A tryptophan on one of the target's helices is the most distinctive residue of this site, which also includes small, greasy and basic side chains. The target is an anti-sigma factor antagonist from an Acidobacteriota bacterium, possibly a single domain of it, and the binder was a helical miniprotein of 68 residues. Every structure and binding outcome here was predicted by modelling, and none was measured.

Target sequence: MSLSIEIRQIEVVVVLELAGRLSVLEPEVKQIARRLIERGARFFIINLANVSYLDNFGLGQLCWIYTVVRNRGGDMKLLKPTPRIKQLLNITKLDTVFESCDREADAIASMPVVRTSVSV

Starting binder: MNEKDIKEFKKLYKLIKEDEELIAIYGEEFFRLYSRILKSGDISEEEIEILDDMFAFVLFRYLKMKKQ

Predicted starting complex, target first:
Amino acid sequence: MSLSIEIRQIEVVVVLELAGRLSVLEPEVKQIARRLIERGARFFIINLANVSYLDNFGLGQLCWIYTVVRNRGGDMKLLKPTPRIKQLLNITKLDTVFESCDREADAIASMPVVRTSVSV
Amino acid sequence: MNEKDIKEFKKLYKLIKEDEELIAIYGEEFFRLYSRILKSGDISEEEIEILDDMFAFVLFRYLKMKKQ
Repeated sequence: MSLSIEIRQIEVVVVLELAGRLSVLEPEVKQIARRLIERGARFFIINLANVSYLDNFGLGQLCWIYTVVRNRGGDMKLLKPTPRIKQLLNITKLDTVFESCDREADAIASMPVVRTSVSV
Repeated sequence: MNEKDIKEFKKLYKLIKEDEELIAIYGEEFFRLYSRILKSGDISEEEIEILDDMFAFVLFRYLKMKKQ
């Protein structure tokens, strides 16, 4: 099994649509995020609705993205984590770090880049 | 600063790496430290790559222990 990644952009927000197994194998979400960050992306939504498997390596990639975008004044939010993924976040205490949303519109609206910040 | 938390995190990593049975004792604190470090926002991109490897190592083994 592998991971598929689709990239959408909604204004300044990048949505990574993940499907399959978020793990160490290619393509790596971290590497895609790194390239987007190098080109100026700062606000990410990671859609986990279709992620059937998440392990320690996949979770580490999410931690890396979070740290890097926060260091550069951005933010990262999770969208539609499954019950299994929520359990993993709780075990690792990462549910205190990552904000998770059930609706994409809520994730976008909660970004600190709201129109007033970006339009200036 | 999170320097004290990073130092303690690395100390727990080393203990667990040398004796994986200690993960039952220190695993939860290890994850609390990691989460606190990430929330602080005061960690370099180079440092997070190092800590990520340690996190991945411990988490894999923690989950394995819990399955037993």

Mutations always refer to the binder, and each variant was built on, and compared with, the best design so far.

## Variant 1: Y34R, E49H

The Y34R/E49H mutant looked like a step backward in predicted binding. Glu49, on binder helix 3, had formed salt bridges with the target's Lys30 and Arg34 and hydrogen-bonded to its Trp64. Histidine kept only faint contact, while the new arginine on helix 2 reached the target's Cys63. Either mutation could have been responsible.

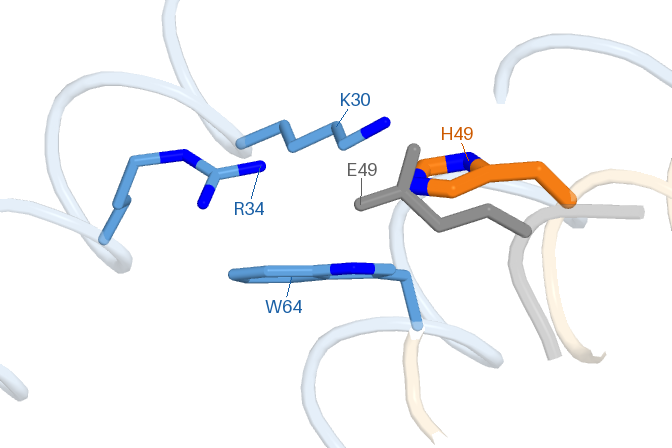
E49H beside target Lys30, Arg34 and Trp64, with the old side chain gray, the new one orange and the target's residues blue. These views use one predicted model apiece and draw its polar contacts as dashes; the discussion ignores those that don't recur across predictions.

## Variant 2: A56I

A56I behaved in the model as the starting design's equal. Like alanine, this helix 3 isoleucine lay against the target's Asn56 and Phe57 and hydrogen-bonded to Asn56 through its backbone. The extra bulk found no new partner.

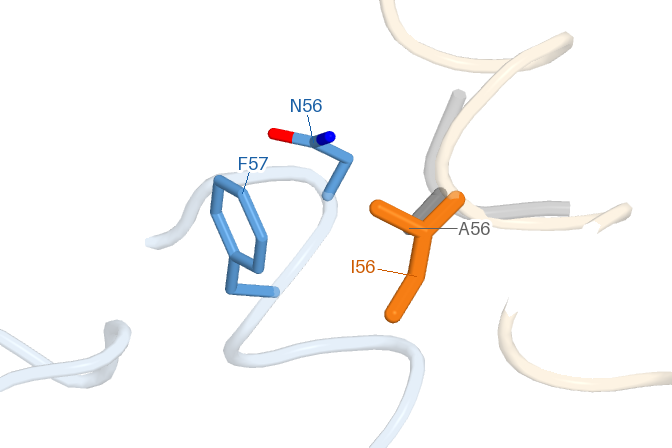
A56I with target Asn56 and Phe57.

## Variant 3: E45R, L59M

With E45R and L59M, predicted binding fell steeply. The complex could not be modelled reliably, so only the old contacts offered clues. Binder Glu45 had paired with the target's Arg72, which an arginine might repel, and binder Leu59 had nestled among the target's Asn56, Leu88 and Thr92.

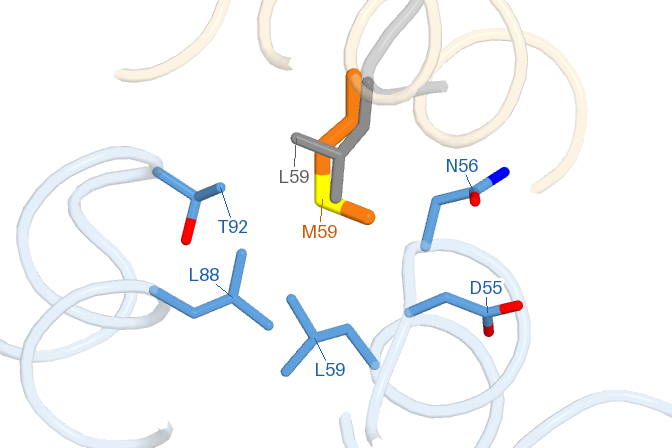
L59M with target Asp55, Asn56, Leu59, Leu88 and Thr92.

## Variant 4: L51I

The L51I mutant looked like a loss in the prediction. Neither side chain at this helix 3 position held a lasting target contact, so the cause was unclear. Isoleucine, which branches close to the backbone, may have disturbed the binder's own packing.

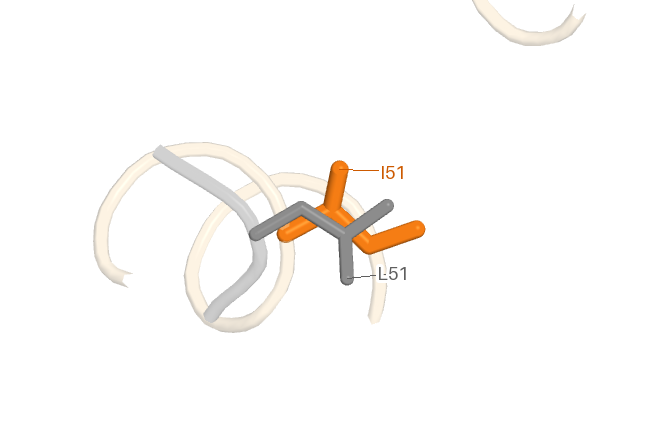
L51I, with no target residue near enough to draw.

## Variant 5: I48F

I48F was predicted to be an improved binder and became the best design so far. Isoleucine on helix 3 had rested against the target's Trp64 and Thr67; phenylalanine kept both and also reached Cys63. The larger ring probably filled this patch more completely. Binder Lys39 also gained a hydrogen bond to the target's Thr96 backbone.

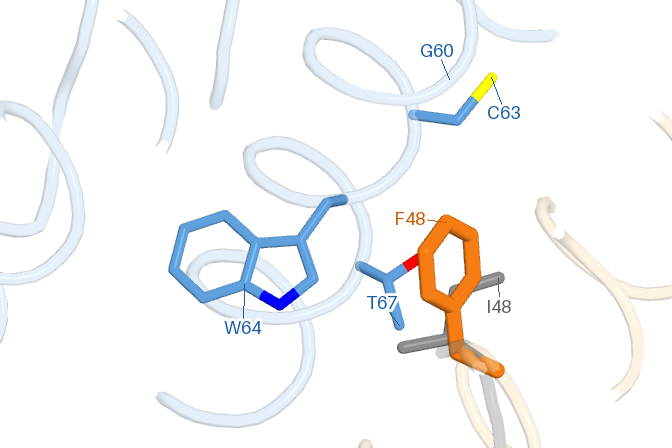
I48F with target Gly60, Cys63, Trp64 and Thr67.

## Variant 6: Y34R, E49Q

For Y34R with E49Q, predicted binding stayed put. The new arginine again met the target's Cys63, and binder Gln49 replaced the salt bridge to target Lys30 with a hydrogen bond. A negative charge at position 49 therefore seemed dispensable.

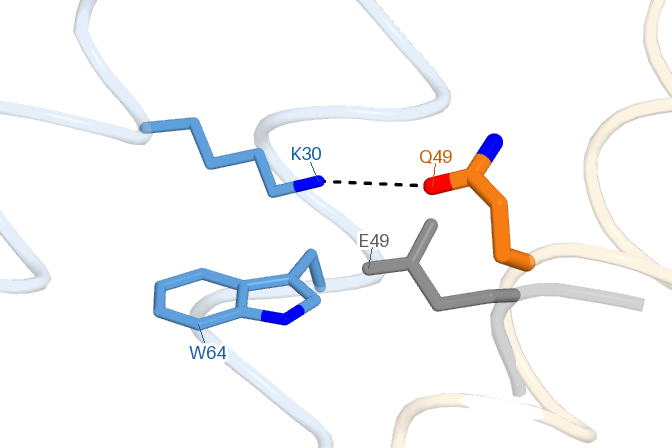
E49Q with target Lys30 and Trp64.

## Variant 7: S44E, F48H, E49D, L63D

The S44E/F48H/E49D/L63D mutant looked like a long step backward, and the model found no dependable placement for it. Polar side chains replaced binder Phe48, beside the target's Trp64, and binder Leu63, beside its Leu88. Losing hydrophobic contact was a plausible cause, though no mutation could be singled out.

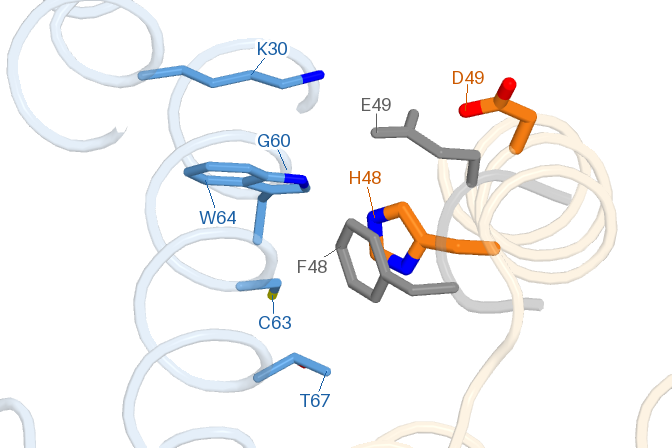
F48H and E49D with target Lys30, Cys63, Trp64 and Thr67.

## Variant 8: E45D, E49L, F55Y, F60G

Variant E45D/E49L/F55Y/F60G behaved as a compromised binder in the model. Binder Glu45, which by now engaged the target's Arg34, Trp64 and Val68, gave way to a shorter aspartate that turned to Asn71 and Arg72. Leu49 lost the salt bridge to target Lys30, Tyr55 only grazed target Leu59 and Thr92, and Gly60 scarcely reached target Asn56. These losses may have added up.

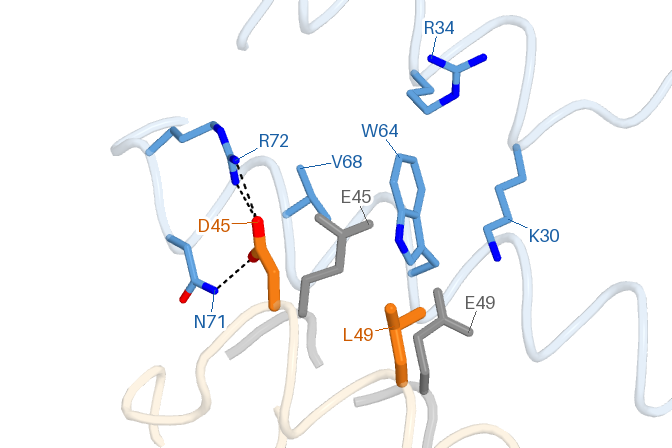
E45D and E49L with target Lys30, Arg34, Trp64, Val68, Asn71 and Arg72.

## Variant 9: E28I

E28I left predicted binding about where it was. Glutamate on helix 2 had only brushed the target's Lys93, and isoleucine brushed Lys93 and Ile91, presumably too lightly to matter.

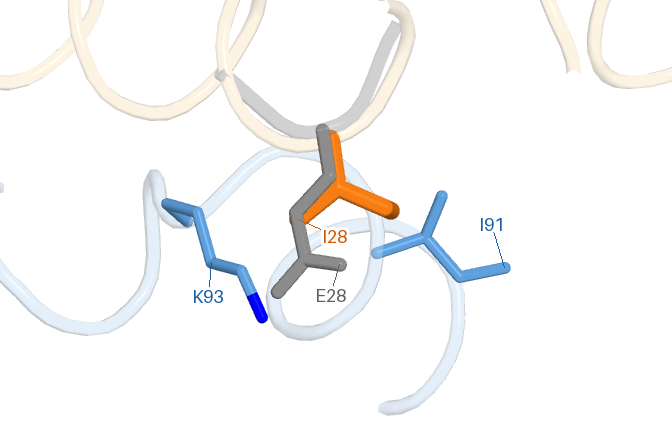
E28I with target Ile91 and Lys93.

## Variant 10: E28K, K39L

The E28K/K39L mutant looked like a major setback in predicted binding. On helix 2, Leu39 settled against target Val97 without lysine's hydrogen bond to the target's Thr96 backbone. Binder Lys28 made no lasting contact and may have been repelled by target Lys93. The contacts did not explain so large a drop.

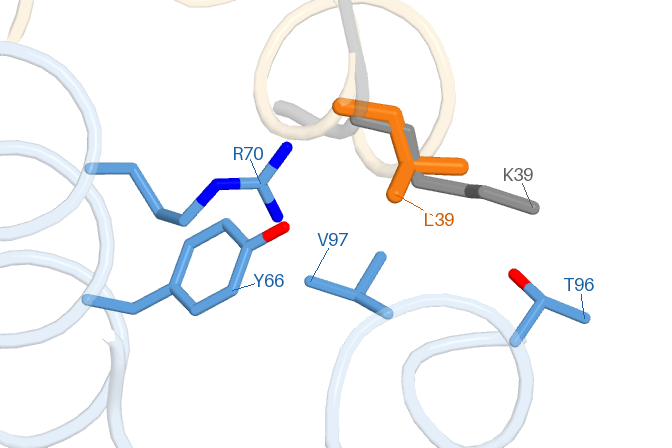
K39L with target Tyr66, Arg70, Thr96 and Val97.

## Variant 11: E45Q, E49L, L59K, F60Q

Variant E45Q/E49L/L59K/F60Q was modelled as a badly compromised binder. The binder lost its salt bridges to target Arg34 and Lys30, and Gln60 hardly met target Asn56. Binder Lys59 hydrogen-bonded to that asparagine but lost target Leu88, and its charge probably sat poorly on this greasy surface. Binder Ser35 also lost its hydrogen bond to the target's Thr92 backbone.

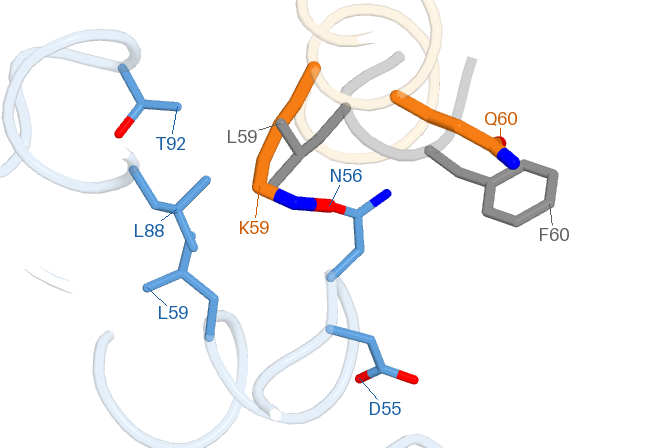
L59K and F60Q with target Asp55, Asn56, Leu59, Leu88 and Thr92.

## Variant 12: G41R

With G41R, predicted binding went down. The glycine, in the loop between binder helices 2 and 3, had skimmed the target's Asn71. Arginine brought a positive charge close to target Arg70, suggesting repulsion, and may also have strained the turn.

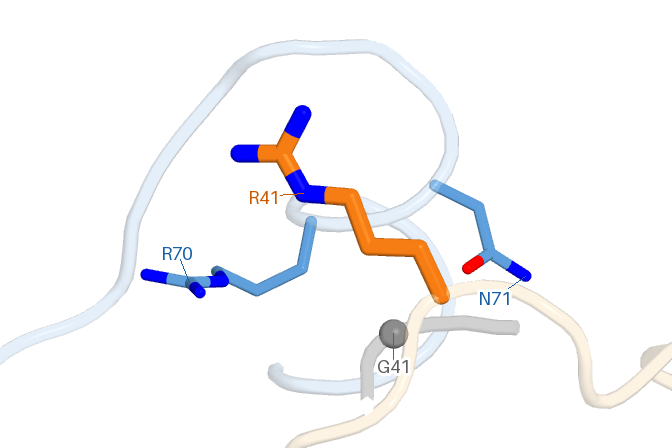
G41R with target Arg70 and Asn71.

## Variant 13: F60N

The F60N mutant looked like a wash in the prediction. Phenylalanine on helix 3 had leaned on the target's Asn56, which asparagine scarcely reached. That contact apparently contributed little.

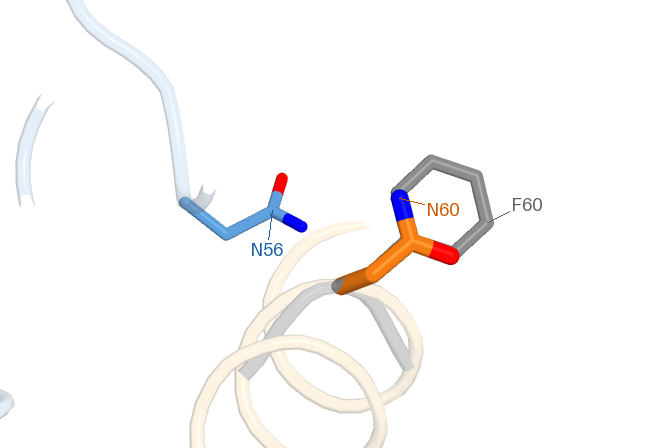
F60N with target Asn56.

## Variant 14: F60N, L63F

Variant F60N/L63F was predicted to match the best design so far. Binder Phe63 met the target's Leu88 just as leucine had. Since F60N alone was neutral, a ring near the end of helix 3 seemed to add nothing.

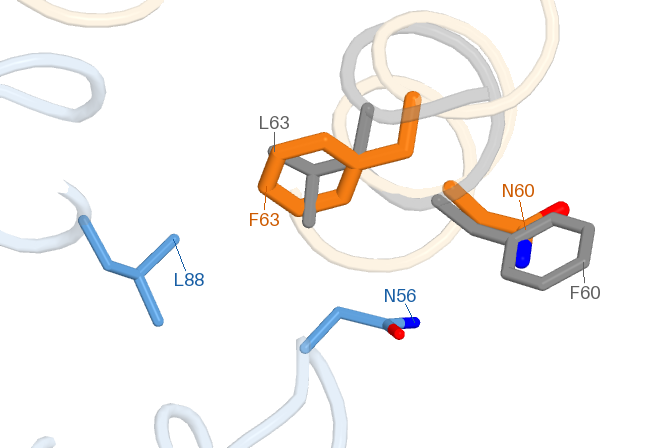
L63F and F60N with target Asn56 and Leu88.

## Variant 15: E49D, A56I

With E49D and A56I, predicted binding went up, and both were carried forward. Binder Ile56 restored side-chain contact with target Asn56, which alanine had lost when Phe48 arrived, while Asp49 gave up the salt bridge to target Lys30. A56I had been neutral in the starting design, so the gain could reflect E49D, the pairing or the changed background.

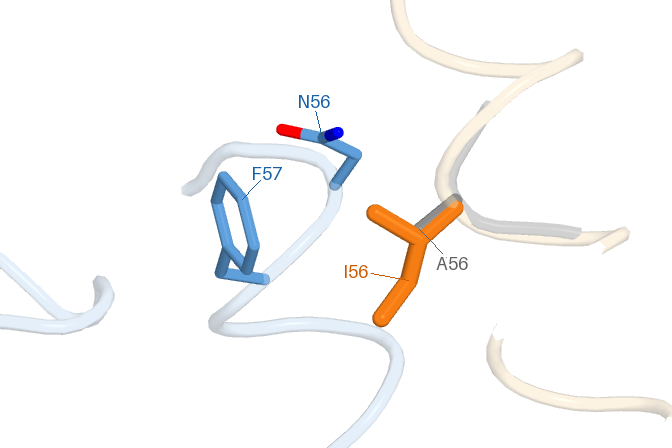
A56I with target Asn56 and Phe57.

## Variant 16: K11E, D42G, I43V, L63Q

The K11E/D42G/I43V/L63Q mutant looked like an improvement in the model and became the best design so far. In the binder's loop, Gly42 gained a backbone hydrogen bond to target Asn71, and Val43 kept the one isoleucine had made. Glu11, on helix 1, stayed clear of the target, and Gln63 loosened from target Leu88. Glycine's flexibility may have helped the loop settle, but no mutation was tested alone.

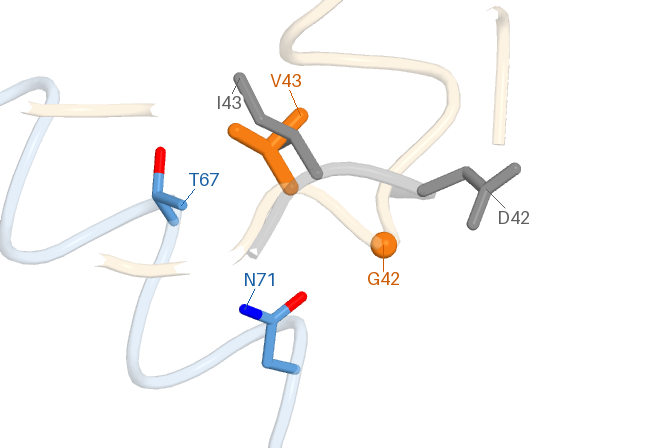
I43V and D42G with target Thr67 and Asn71.

## Variant 17: F31L, F48A

Variant F31L/F48A behaved as a much weaker binder in the prediction. Binder Ala48 kept target Thr67 but lost Cys63 and Trp64, and Leu31, on helix 2, only grazed target Ile91 and Thr92. Binder Ser35 lost hydrogen bonds to the target's backbone as well. Shrinking both aromatics probably left gaps, though their shares could not be separated.

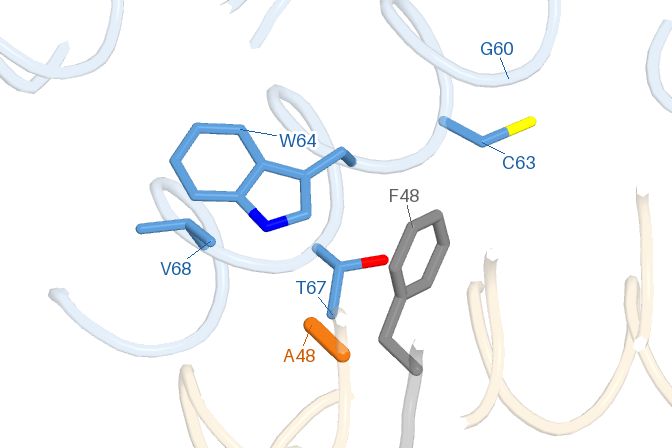
F48A with target Gly60, Cys63, Trp64, Thr67 and Val68.

## Variant 18: K39I

Predicted binding held level with K39I. Isoleucine traded lysine's hydrogen bond to the target's Thr96 backbone for contact with its Val97. That bond thus seemed replaceable, making its loss an unlikely sole cause of the drop with E28K/K39L.

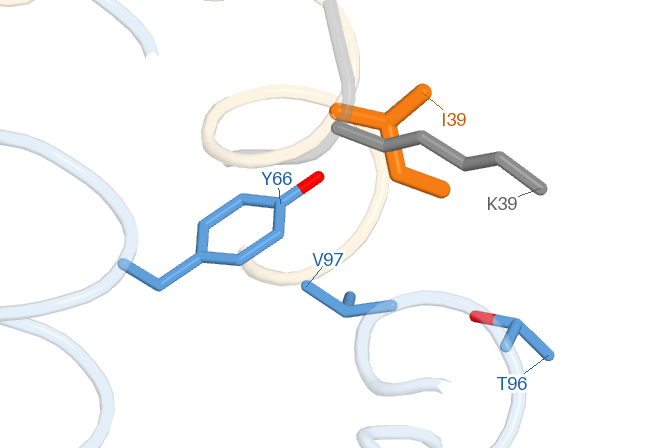
K39I with target Tyr66, Thr96 and Val97.

## Variant 19: L38M

The L38M mutant looked about even in predicted binding. This helix 2 side chain shifted from the target's Cys63 to its Val97, and binder Ser35 lost its hydrogen bonds to the target's backbone. New hydrophobic contact, including binder Tyr34 against target Leu94, may have compensated.

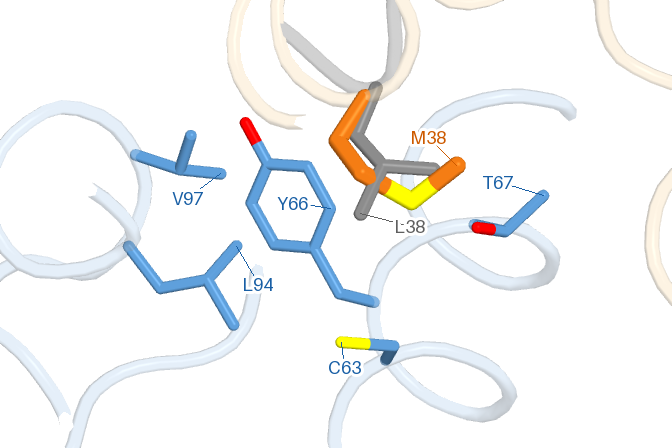
L38M with target Cys63, Tyr66, Thr67, Leu94 and Val97.

## What the target wants

The best design overall was variant 16, carrying K11E, D42G, I43V, I48F, E49D, A56I and L63Q. It was predicted to bind far better than the starting design, with a confidently modelled interface.

Final binder: MNEKDIKEFKELYKLIKEDEELIAIYGEEFFRLYSRILKSGGVSEEEFDILDDMFIFVLFRYQKMKKQ

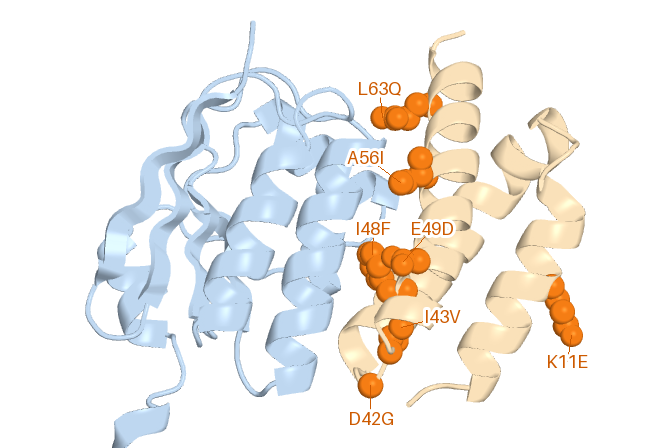
The final complex, with the target pale blue, the binder pale orange and side chains that differ from the start shown as orange spheres.

The predictions favored, most clearly, phenylalanine at binder position 48, against the target's Cys63, Trp64 and Thr67. The binder's Phe31, Phe55, Leu59 and Tyr62 covered a second patch around target Leu59, Leu88, Ile91 and Thr92, and binder Ile56 met target Asn56 and Phe57. These positions appeared to suit hydrophobic side chains, although most were never mutated alone.

Among polar contacts, the favored design paired Glu45 with target Arg34, used Ser35 to hydrogen-bond to the target's backbone from Thr92 to Leu94, and bound target Asn71 through the loop backbone at Gly42 and Val43. Binder positions 38, 39, 60 and 63 tolerated some substitution, and position 49 needed no salt bridge.

The predictions argued against arginine at binder position 41, near target Arg70, and against isoleucine at 51. On weaker evidence, from combined mutations, they also disfavored small or polar residues at 48, lysine at 28 or 59, and replacing Glu45.